# Minibinder substitutions against the acetolactate synthase small subunit

The target is the acetolactate synthase small subunit from Bacillota.

Target sequence: MESQKLEVLSIVVQNNYGVLARISSLFGRRGYNIDTLTVSNTDDPNISRITLTVQGFENEINQIVLQTSKLEEVIKVDVLDQNKSVMREIVLAKIKATPDIRSKMVEVVSIYKGSIIDLSPTSMIVEVTGKPTKINAFIKVLEDFEILEVCRTGITAMSRDSDEMIIRKK

Starting binder: HKEKKGLTISARIEVSKSGDTTTVTAFVRYLDDDGNWVNEVYRETSPTETNGELMHRVIMRILQ

This is the structural model for those sequences.
């Protein structure tokens, strides 16, 4: 039947105290399956961008868009089209290192075009950057290893080839 | 006590799972009144809360 989708939402907001609290309250009341949230400034100090990654059925995603759009401080909510957007996340993973594990991890990192950024007698740290699907797949493969620590930055994303201007309020 | 006038604040909030336990970690960076960068880490763990519930709780801690 219908399966859950991983979607990336971009929410452009007036940069004030209340908007983040109100958005997160909506998340709590509805129990949305949000994986990451990133808040960053834009070129306008009064405007911020919130990037969400969320898993849900299409109707749940549509509800997030509708409910969030009703908030006074929200300027724009977009579900970013994967084919028309740039999306990136960085993951750092520390795993237990043995000679055998190092050899296997080198192969995995090569396939995912990542880097081994630290190697010590007891552990190694690997880095992968890419789209959400690549990062999720990489982390799934890491389950075959003894994971000591994982740090994910969350998605940053924007639409390609768009002339739409973000309307600045105050 | 969060300074919004002239302040750049950024936050990265992530959800991690271990068994049935959910952890939300937030990394917050802002400029204090003295012009010093402050980095704060907020972390909450819950065996029962959904991602959204726990994220809301963490965000409310940040905004206090």
């Amino acid at each position: 039947m219908e399966s859950q989708k991983l979607e990336v939402l971009s929410i452009v907001v007036q940069n004030n105290y209340g908007v983040l609290a109100r958005i997160s309250s909506l998340f709590g009341r509805r129990g949305y399956n949000i994986d990451t949230l990133t808040v960053s400034n834009t070129d306008d100090p009064n405007i911020s961008r919130i990037t969400l990654t969320v898993q849900g059925f299409e109707n749940e995603i549509n509800q997030i868009v509708l409910q969030t759009s009703k908030l006074e401080e929200v300027i724009k909510v977009d579900v970013l089209d994967q084919n028309k957007s740039v999306m990136r996340e960085i993951v750092l993973a520390k795993i237990k290192a043995t000679p055998d594990i190092r050899s296997k991890m080198v192969e995995v990192v090569s396939i995912y075009k990542g880097s081994i950024i630290d190697l010590s007698p007891t552990s190694m740290i690997v880095e992968v950057t890419g789209k959400p699907t690549k990062i999720n797949a990489f982390i799934k493969v890491l389950e075959d290893f003894e994971i000591l620590e994982v740090c994910r930055t969350g998605i940053t994303a924007m639409s390609r080839d768009s002339d739409e201007m973000i309307i600045r309020k105050k | 006590h969060k300074e919004k006038k002239g302040l750049t604040i950024s936050a990265r909030i992530e959800v991690s799972k271990s068994g049935d336990t959910t952890t939300v970690t937030a990394f917050v960076r802002y400029l204090d009144d003295d012009g010093n960068w402050v980095n704060e880490v907020y972390r909450e763990t819950s065996p029962t809360e959904t991602n959204g519930e726990l994220m809301h709780r963490v965000i409310m801690r940040i905004l206090q």

Every structure and outcome here is a computed prediction, with nothing measured in a lab.

## Ser10Glu and Asn51Arg

The binder mutant carrying Ser10Glu and Asn51Arg scores above the starting design and becomes the incumbent. On the binder's first strand, Ser10 only grazes target Val39, whereas Glu10 hydrogen-bonds to target Asn41. On the helix, Arg51 keeps the asparagine's hydrogen bonds to target Asn33 and the Ile34 backbone, and adds a salt bridge to target Asp35. Either substitution could account for the gain.

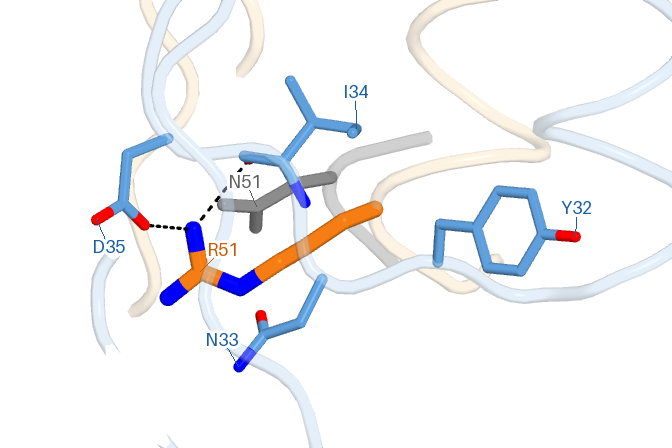
Asn51Arg beside target Asn33, Ile34 and Asp35, with the old side chain gray, the new one orange and target residues blue. These views use one predicted model apiece and draw its polar contacts as dashes; the description keeps to bonds found in a majority of the models.

## Met55Phe and Ile59Val

Together, Met55Phe and Ile59Val are predicted to strengthen binding, and both helix substitutions are kept. Phe55 retains methionine's packing against target Phe27, Ile34 and Leu37 and also reaches Ser24. Val59 covers target Leu20 and Ser24 as isoleucine does, while binder Glu53 leaves target Gly28. The ring may suit this largely hydrophobic patch, but its contribution is not isolated.

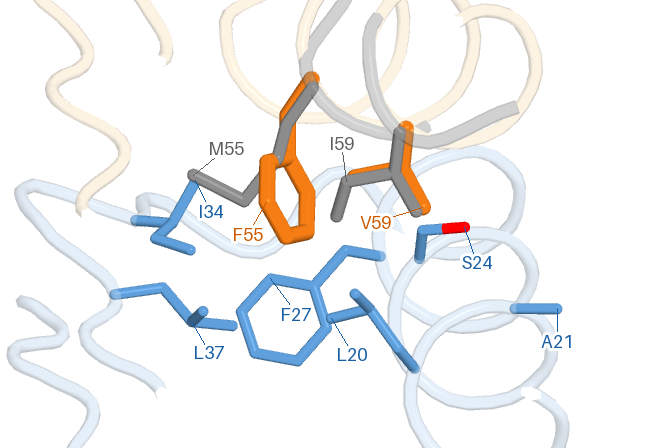
Met55Phe and Ile59Val with target Leu20, Ser24, Phe27, Ile34 and Leu37.

## Phe55Ala

Phe55Ala is strongly disfavored by the calculation, so Phe55 stays. Alanine gives up the packing against target Ser24 and Leu37 and only brushes Phe27 and Ile34. Binder Leu63 also loses a backbone hydrogen bond to target Tyr17. A methyl group is probably too small to cover this patch.

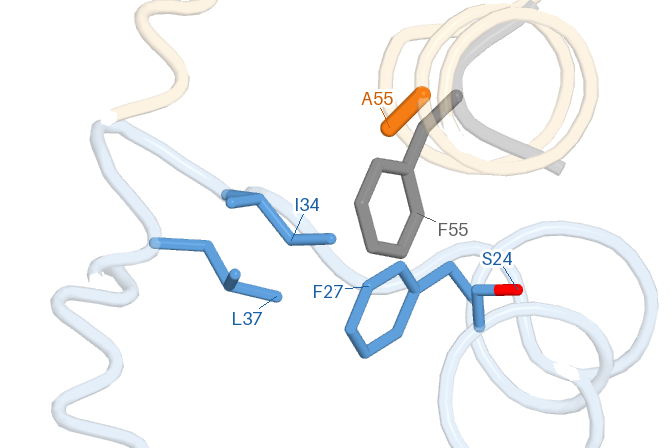
Phe55Ala with target Ser24, Phe27, Ile34 and Leu37.

## His56Asn and Val59Ile

With His56Asn and Val59Ile, the mutant scores far below the incumbent and is dropped. In the incumbent's helix, His56 hydrogen-bonds to target Ser24 and the Ser25 backbone, and Val59 rests against target Leu20 and Ser24. The mutant cannot be placed reliably, so its contacts are unknown. Since the starting design accommodates Ile59, losing histidine is the likelier cause.

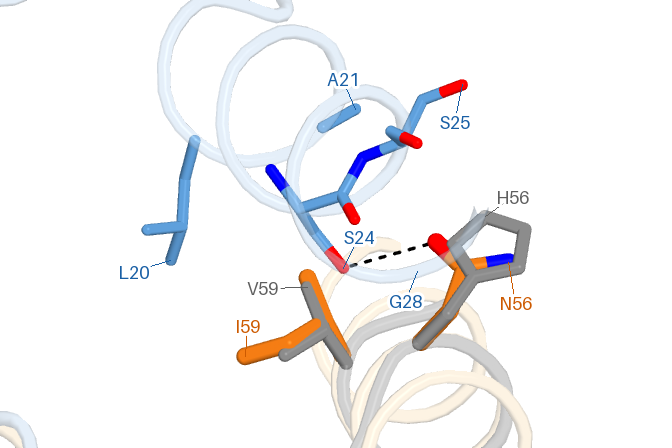
His56Asn and Val59Ile near target Leu20, Ala21, Ser24 and Ser25.

## Glu10Ser

The reversion Glu10Ser is favored by the calculation and gives a new incumbent. The hydrogen bond to target Asn41 is exchanged for one to the target Gly154 backbone, and the binder shifts. Binder Ile9 takes over from Ala11 in backbone pairing with target Val39 and also meets target Leu20, while binder Arg12 leaves Gly154. The benefit may come from this new strand register more than from serine's own contact.

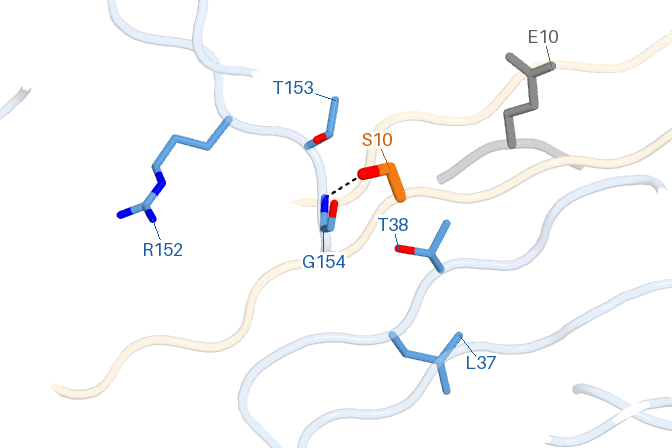
Glu10Ser, with the old binder laid onto the new pose, near target Leu37, Thr38, Thr153 and Gly154.

## Val15Lys

Val15Lys scores above the incumbent and is carried forward. Neither residue at this first-strand position holds a lasting contact with the target, and binder Phe55 loses its packing against target Phe27. The contacts do not explain the improvement.

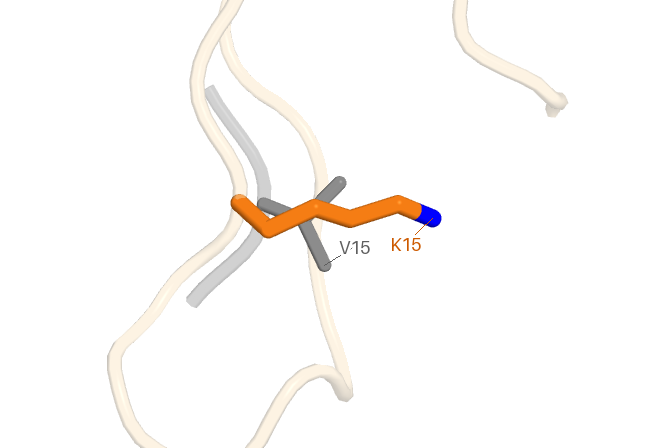
Val15Lys, with no target residue close enough to draw.

## Glu3Gly

Glu3Gly leaves predicted binding about the same and is not adopted. Glu3, in a binder loop, lies against target Tyr17. Glycine gives up that contact, which suggests it contributes little.

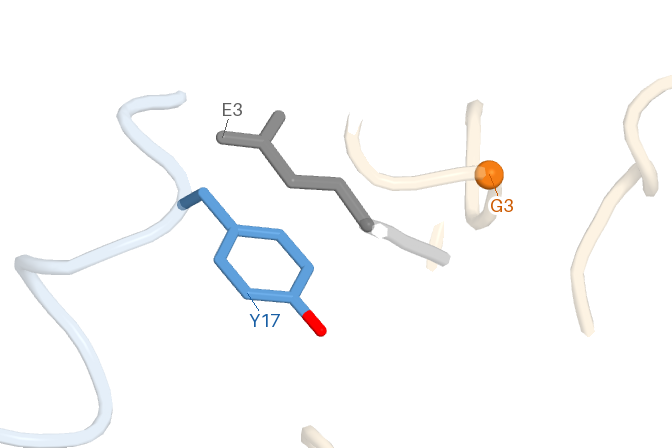
Glu3Gly beside target Tyr17.

## Glu3Pro

The calculation is essentially indifferent to Glu3Pro, and the incumbent stands. Proline packs against target Tyr17 just as glutamate does, so neither removing the charge nor restricting this loop's backbone appears to matter.

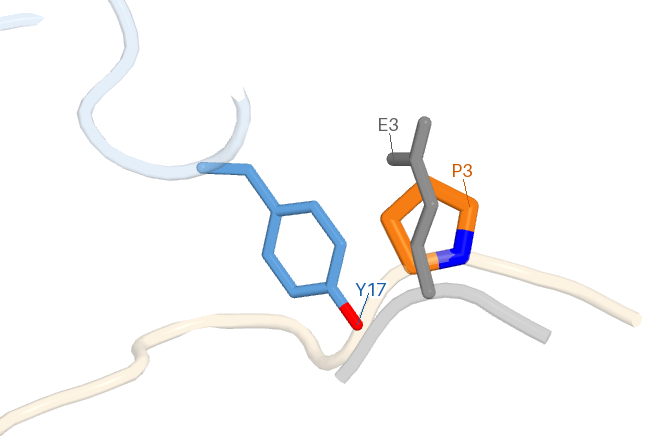
Glu3Pro beside target Tyr17.

## Arg51Asp and Phe55Met

Arg51Asp with Phe55Met scores about level with the incumbent, and neither is kept. Asp51 loses arginine's hydrogen bonds and salt bridge and puts a negative charge near target Asp35. Met55 packs against target Ile34 and Leu37 instead of Ser24 and Leu37, and binder Leu63 gains contact with target Leu20. The new packing may offset the polar losses, or Arg51 may matter less than its contacts suggest.

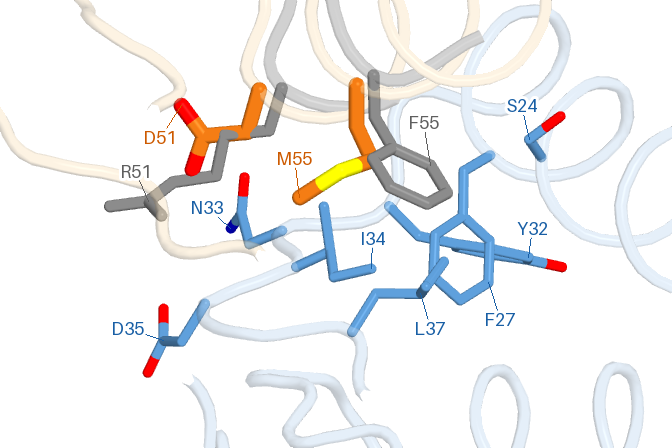
Arg51Asp and Phe55Met with target Ser24, Asn33, Ile34, Asp35 and Leu37.

## Leu7Gln and Ala11Asn

Leu7Gln plus Ala11Asn is predicted to weaken binding greatly and is discarded. Loop position 7 only skims the target either way, and strand position 11 keeps its backbone pairing with target Leu37. Nearby, binder Ser10 moves its hydrogen bond from the backbone of target Gly154 to that of Thr153, and binder Arg12 loses its bond there. Binder Phe55 regains target Phe27. The larger, polar Asn11 may disturb the strand, though Gln7 could share the blame.

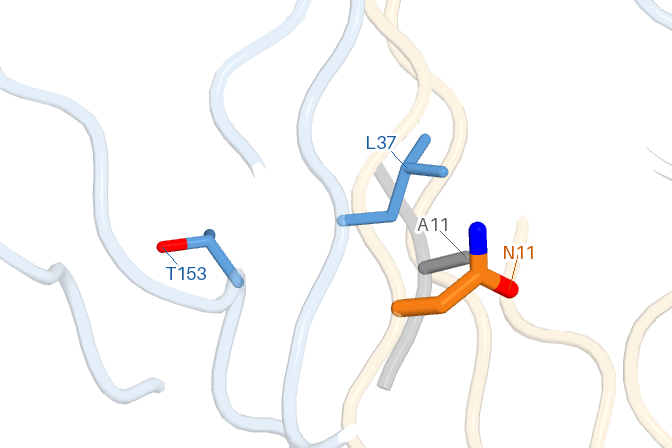
Ala11Asn with target Leu37 and Thr153.

## Phe27Asp and His56Tyr

The calculation disfavors the binder substitutions Phe27Asp and His56Tyr, so the incumbent remains. The binder's own Phe27, on its second strand, packs against target Cys151, which aspartate hardly reaches. Tyr56 still lies against target Ser24 and Ser25 but lacks histidine's hydrogen bonds. Either loss could explain the decline.

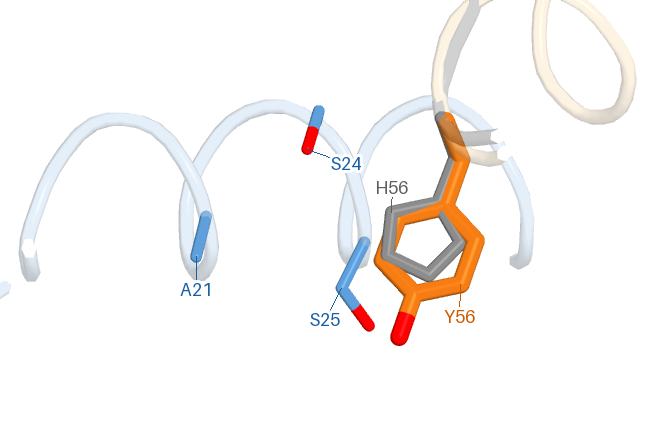
His56Tyr with target Ala21, Ser24 and Ser25.

## Glu3Asp

Glu3Asp makes no appreciable difference to the prediction and is set aside. The shorter acid only brushes target Tyr17, again suggesting that this loop contact is dispensable.

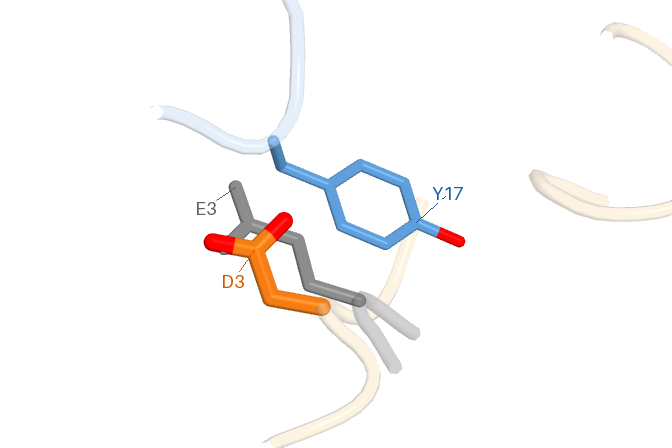
Glu3Asp beside target Tyr17.

## Gly52Val

Gly52Val scores below the incumbent and is not retained. Gly52 sits where the binder helix passes lightly over target Ser24, Phe27, Gly28 and Tyr32. Valine packs against target Phe27, Gly28 and Gly31, but binder Arg51 loses its packing with target Asn33, and binder His56 its hydrogen bond to the target Ser25 backbone. The branched side chain probably acts as a wedge, gaining contact at its neighbors' expense.

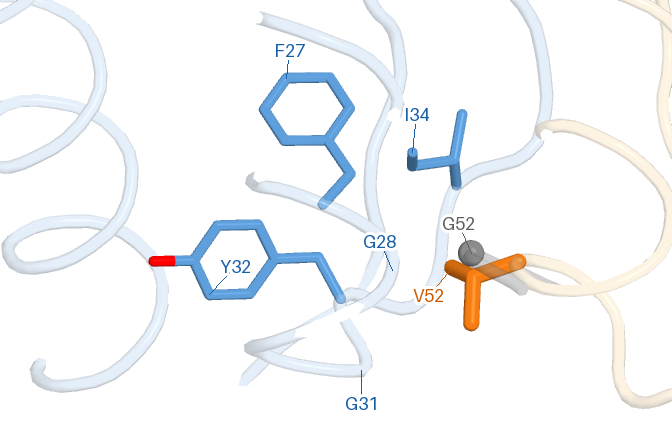
Gly52Val with target Phe27, Gly28, Gly31 and Tyr32.

## Lys2Glu

Predicted binding is about unchanged by Lys2Glu, so Lys2 stays. Both side chains at this loop position merely graze target Tyr17, which may be why reversing the charge has so little effect.

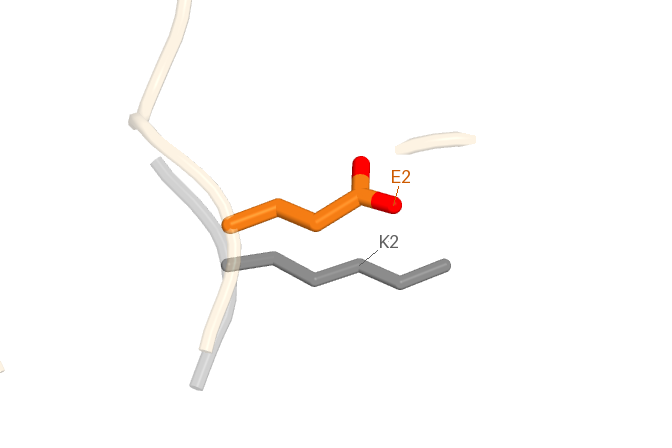
Lys2Glu, with no target residue near enough to be shown.

## Thr8Ile and Phe55Leu

Thr8Ile combined with Phe55Leu roughly ties the incumbent without replacing it. On the first strand, position 8 moves its packing from target Ser40 to Asn41. Leu55 keeps target Leu37 and trades Ser24 for Ile34. Taken with the methionine and alanine mutants, this suggests that position 55 needs hydrophobic bulk but not necessarily a ring.

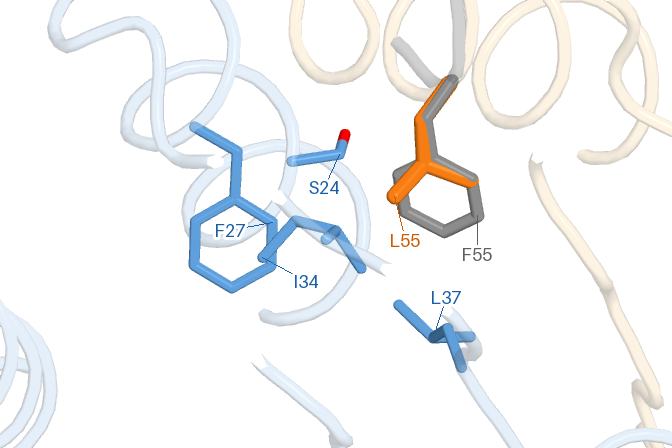
Phe55Leu with target Ser24, Phe27, Ile34 and Leu37.

## Glu3Met and Gly6Thr

The pair Glu3Met and Gly6Thr is neither favored nor disfavored, and is left out. Met3 lies against target Tyr17 as glutamate does, and Thr6, like glycine, scarcely meets target Asn41. The binder loop seems to accept varied chemistry at these positions.

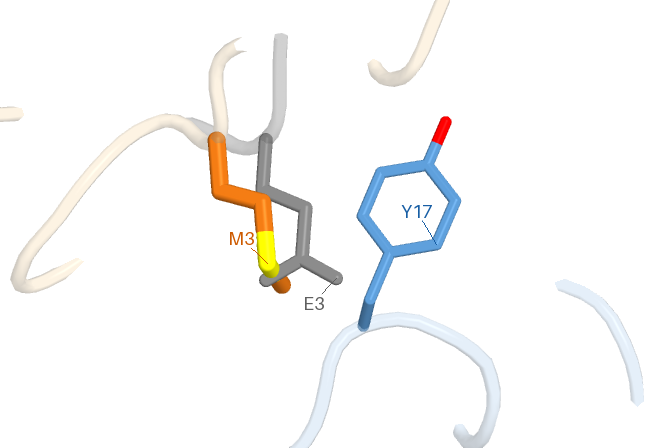
Glu3Met beside target Tyr17.

## Ile62Pro

Ile62Pro is predicted to weaken binding sharply and is rejected. Ile62 has only a glancing contact with target Tyr17, and proline has no lasting one. Proline lacks the backbone NH that helical hydrogen bonding needs, so the likely cause is a distorted binder helix. Consistent with that, binder Val59 loses its packing against target Ser24.

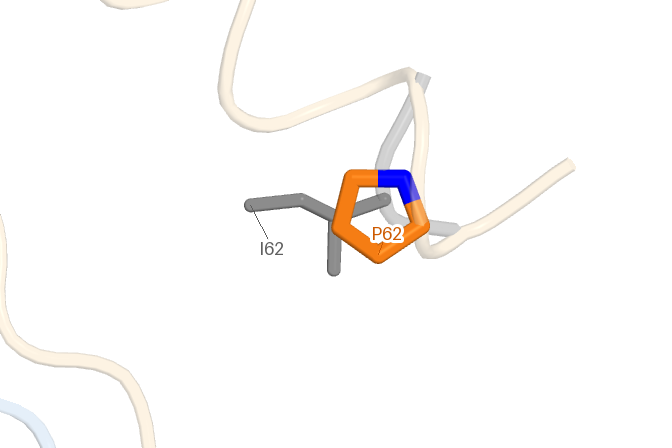
Ile62Pro, with no target residue within drawing range.

## Arg12Ala

Arg12Ala is disfavored by the calculation, and arginine stays. From the first strand, Arg12 packs against target Thr36 and Arg152, forms a salt bridge with Glu89 and hydrogen-bonds to the Thr153 backbone. Alanine only grazes target Asp35, Thr36 and Arg152, though binder Phe55 recovers target Phe27. Arginine's interactions apparently outweigh any repulsion from the positive charge of target Arg152.

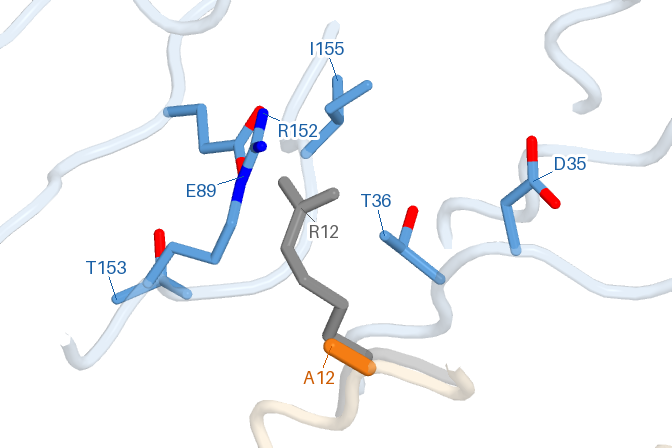
Arg12Ala with target Thr36, Glu89, Arg152 and Thr153.

## Ala11Asn and Arg12Gln

The mutant with Ala11Asn and Arg12Gln scores far below the incumbent and is dropped. No trustworthy placement emerges, so the fate of position 11's backbone pairing with target Leu37 is unknown. Neutral glutamine cannot reproduce arginine's salt bridge to target Glu89. Both mutants containing Asn11 fare very poorly, which casts suspicion on it, although it is never tested alone.

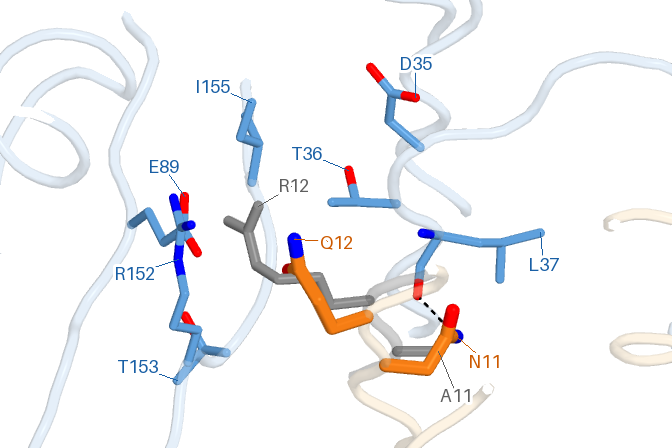
Ala11Asn and Arg12Gln with target Thr36, Leu37, Glu89, Arg152 and Thr153.

## The final design and what the predictions favor

The best design is the incumbent established by Val15Lys, and it scores far above the start. It carries Val15Lys, Asn51Arg, Met55Phe and Ile59Val, with Ser10 restored, and its interface is predicted with confidence.

Final binder: HKEKKGLTISARIEKSKSGDTTTVTAFVRYLDDDGNWVNEVYRETSPTETRGELFHRVVMRILQ

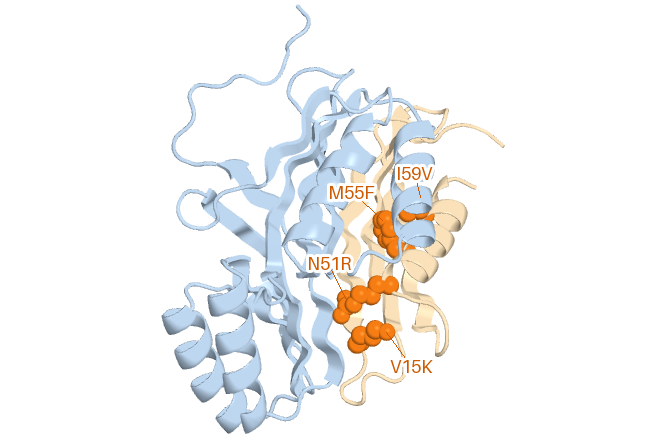
The whole final complex, with the target pale blue, the binder pale orange and side chains that differ from the start as orange spheres.

The predictions favor a binder strand whose Ile9, Ala11 and Ile13 pair backbone to backbone with target Val39, Leu37 and Asp35. Along it, they prefer serine to glutamate at position 10, probably a small side chain at 11, and arginine at 12 to reach target Glu89. Lysine is preferred to valine at 15 for reasons the contacts leave open.

On the binder helix, they favor a sizeable hydrophobic residue at 55 against target Leu37, glycine at 52 where the chains pass closely, and probably histidine at 56 to hydrogen-bond with target Ser24 and Ser25. Nonpolar binder Val59, Met60 and Leu63 cover the target surface around Tyr17, Leu20 and Ala21. Binder Arg51 complements target Asp35, and second-strand Phe27 meets target Cys151, but neither is shown to be essential.

Binder loop positions 2, 3 and 6 tolerate the substitutions tried without gaining from them. The predictions argue against trimming position 12 or 55 to alanine, adding bulk at 52 or putting proline in the helix at 62, and, less certainly, against asparagine at 11 or replacing His56.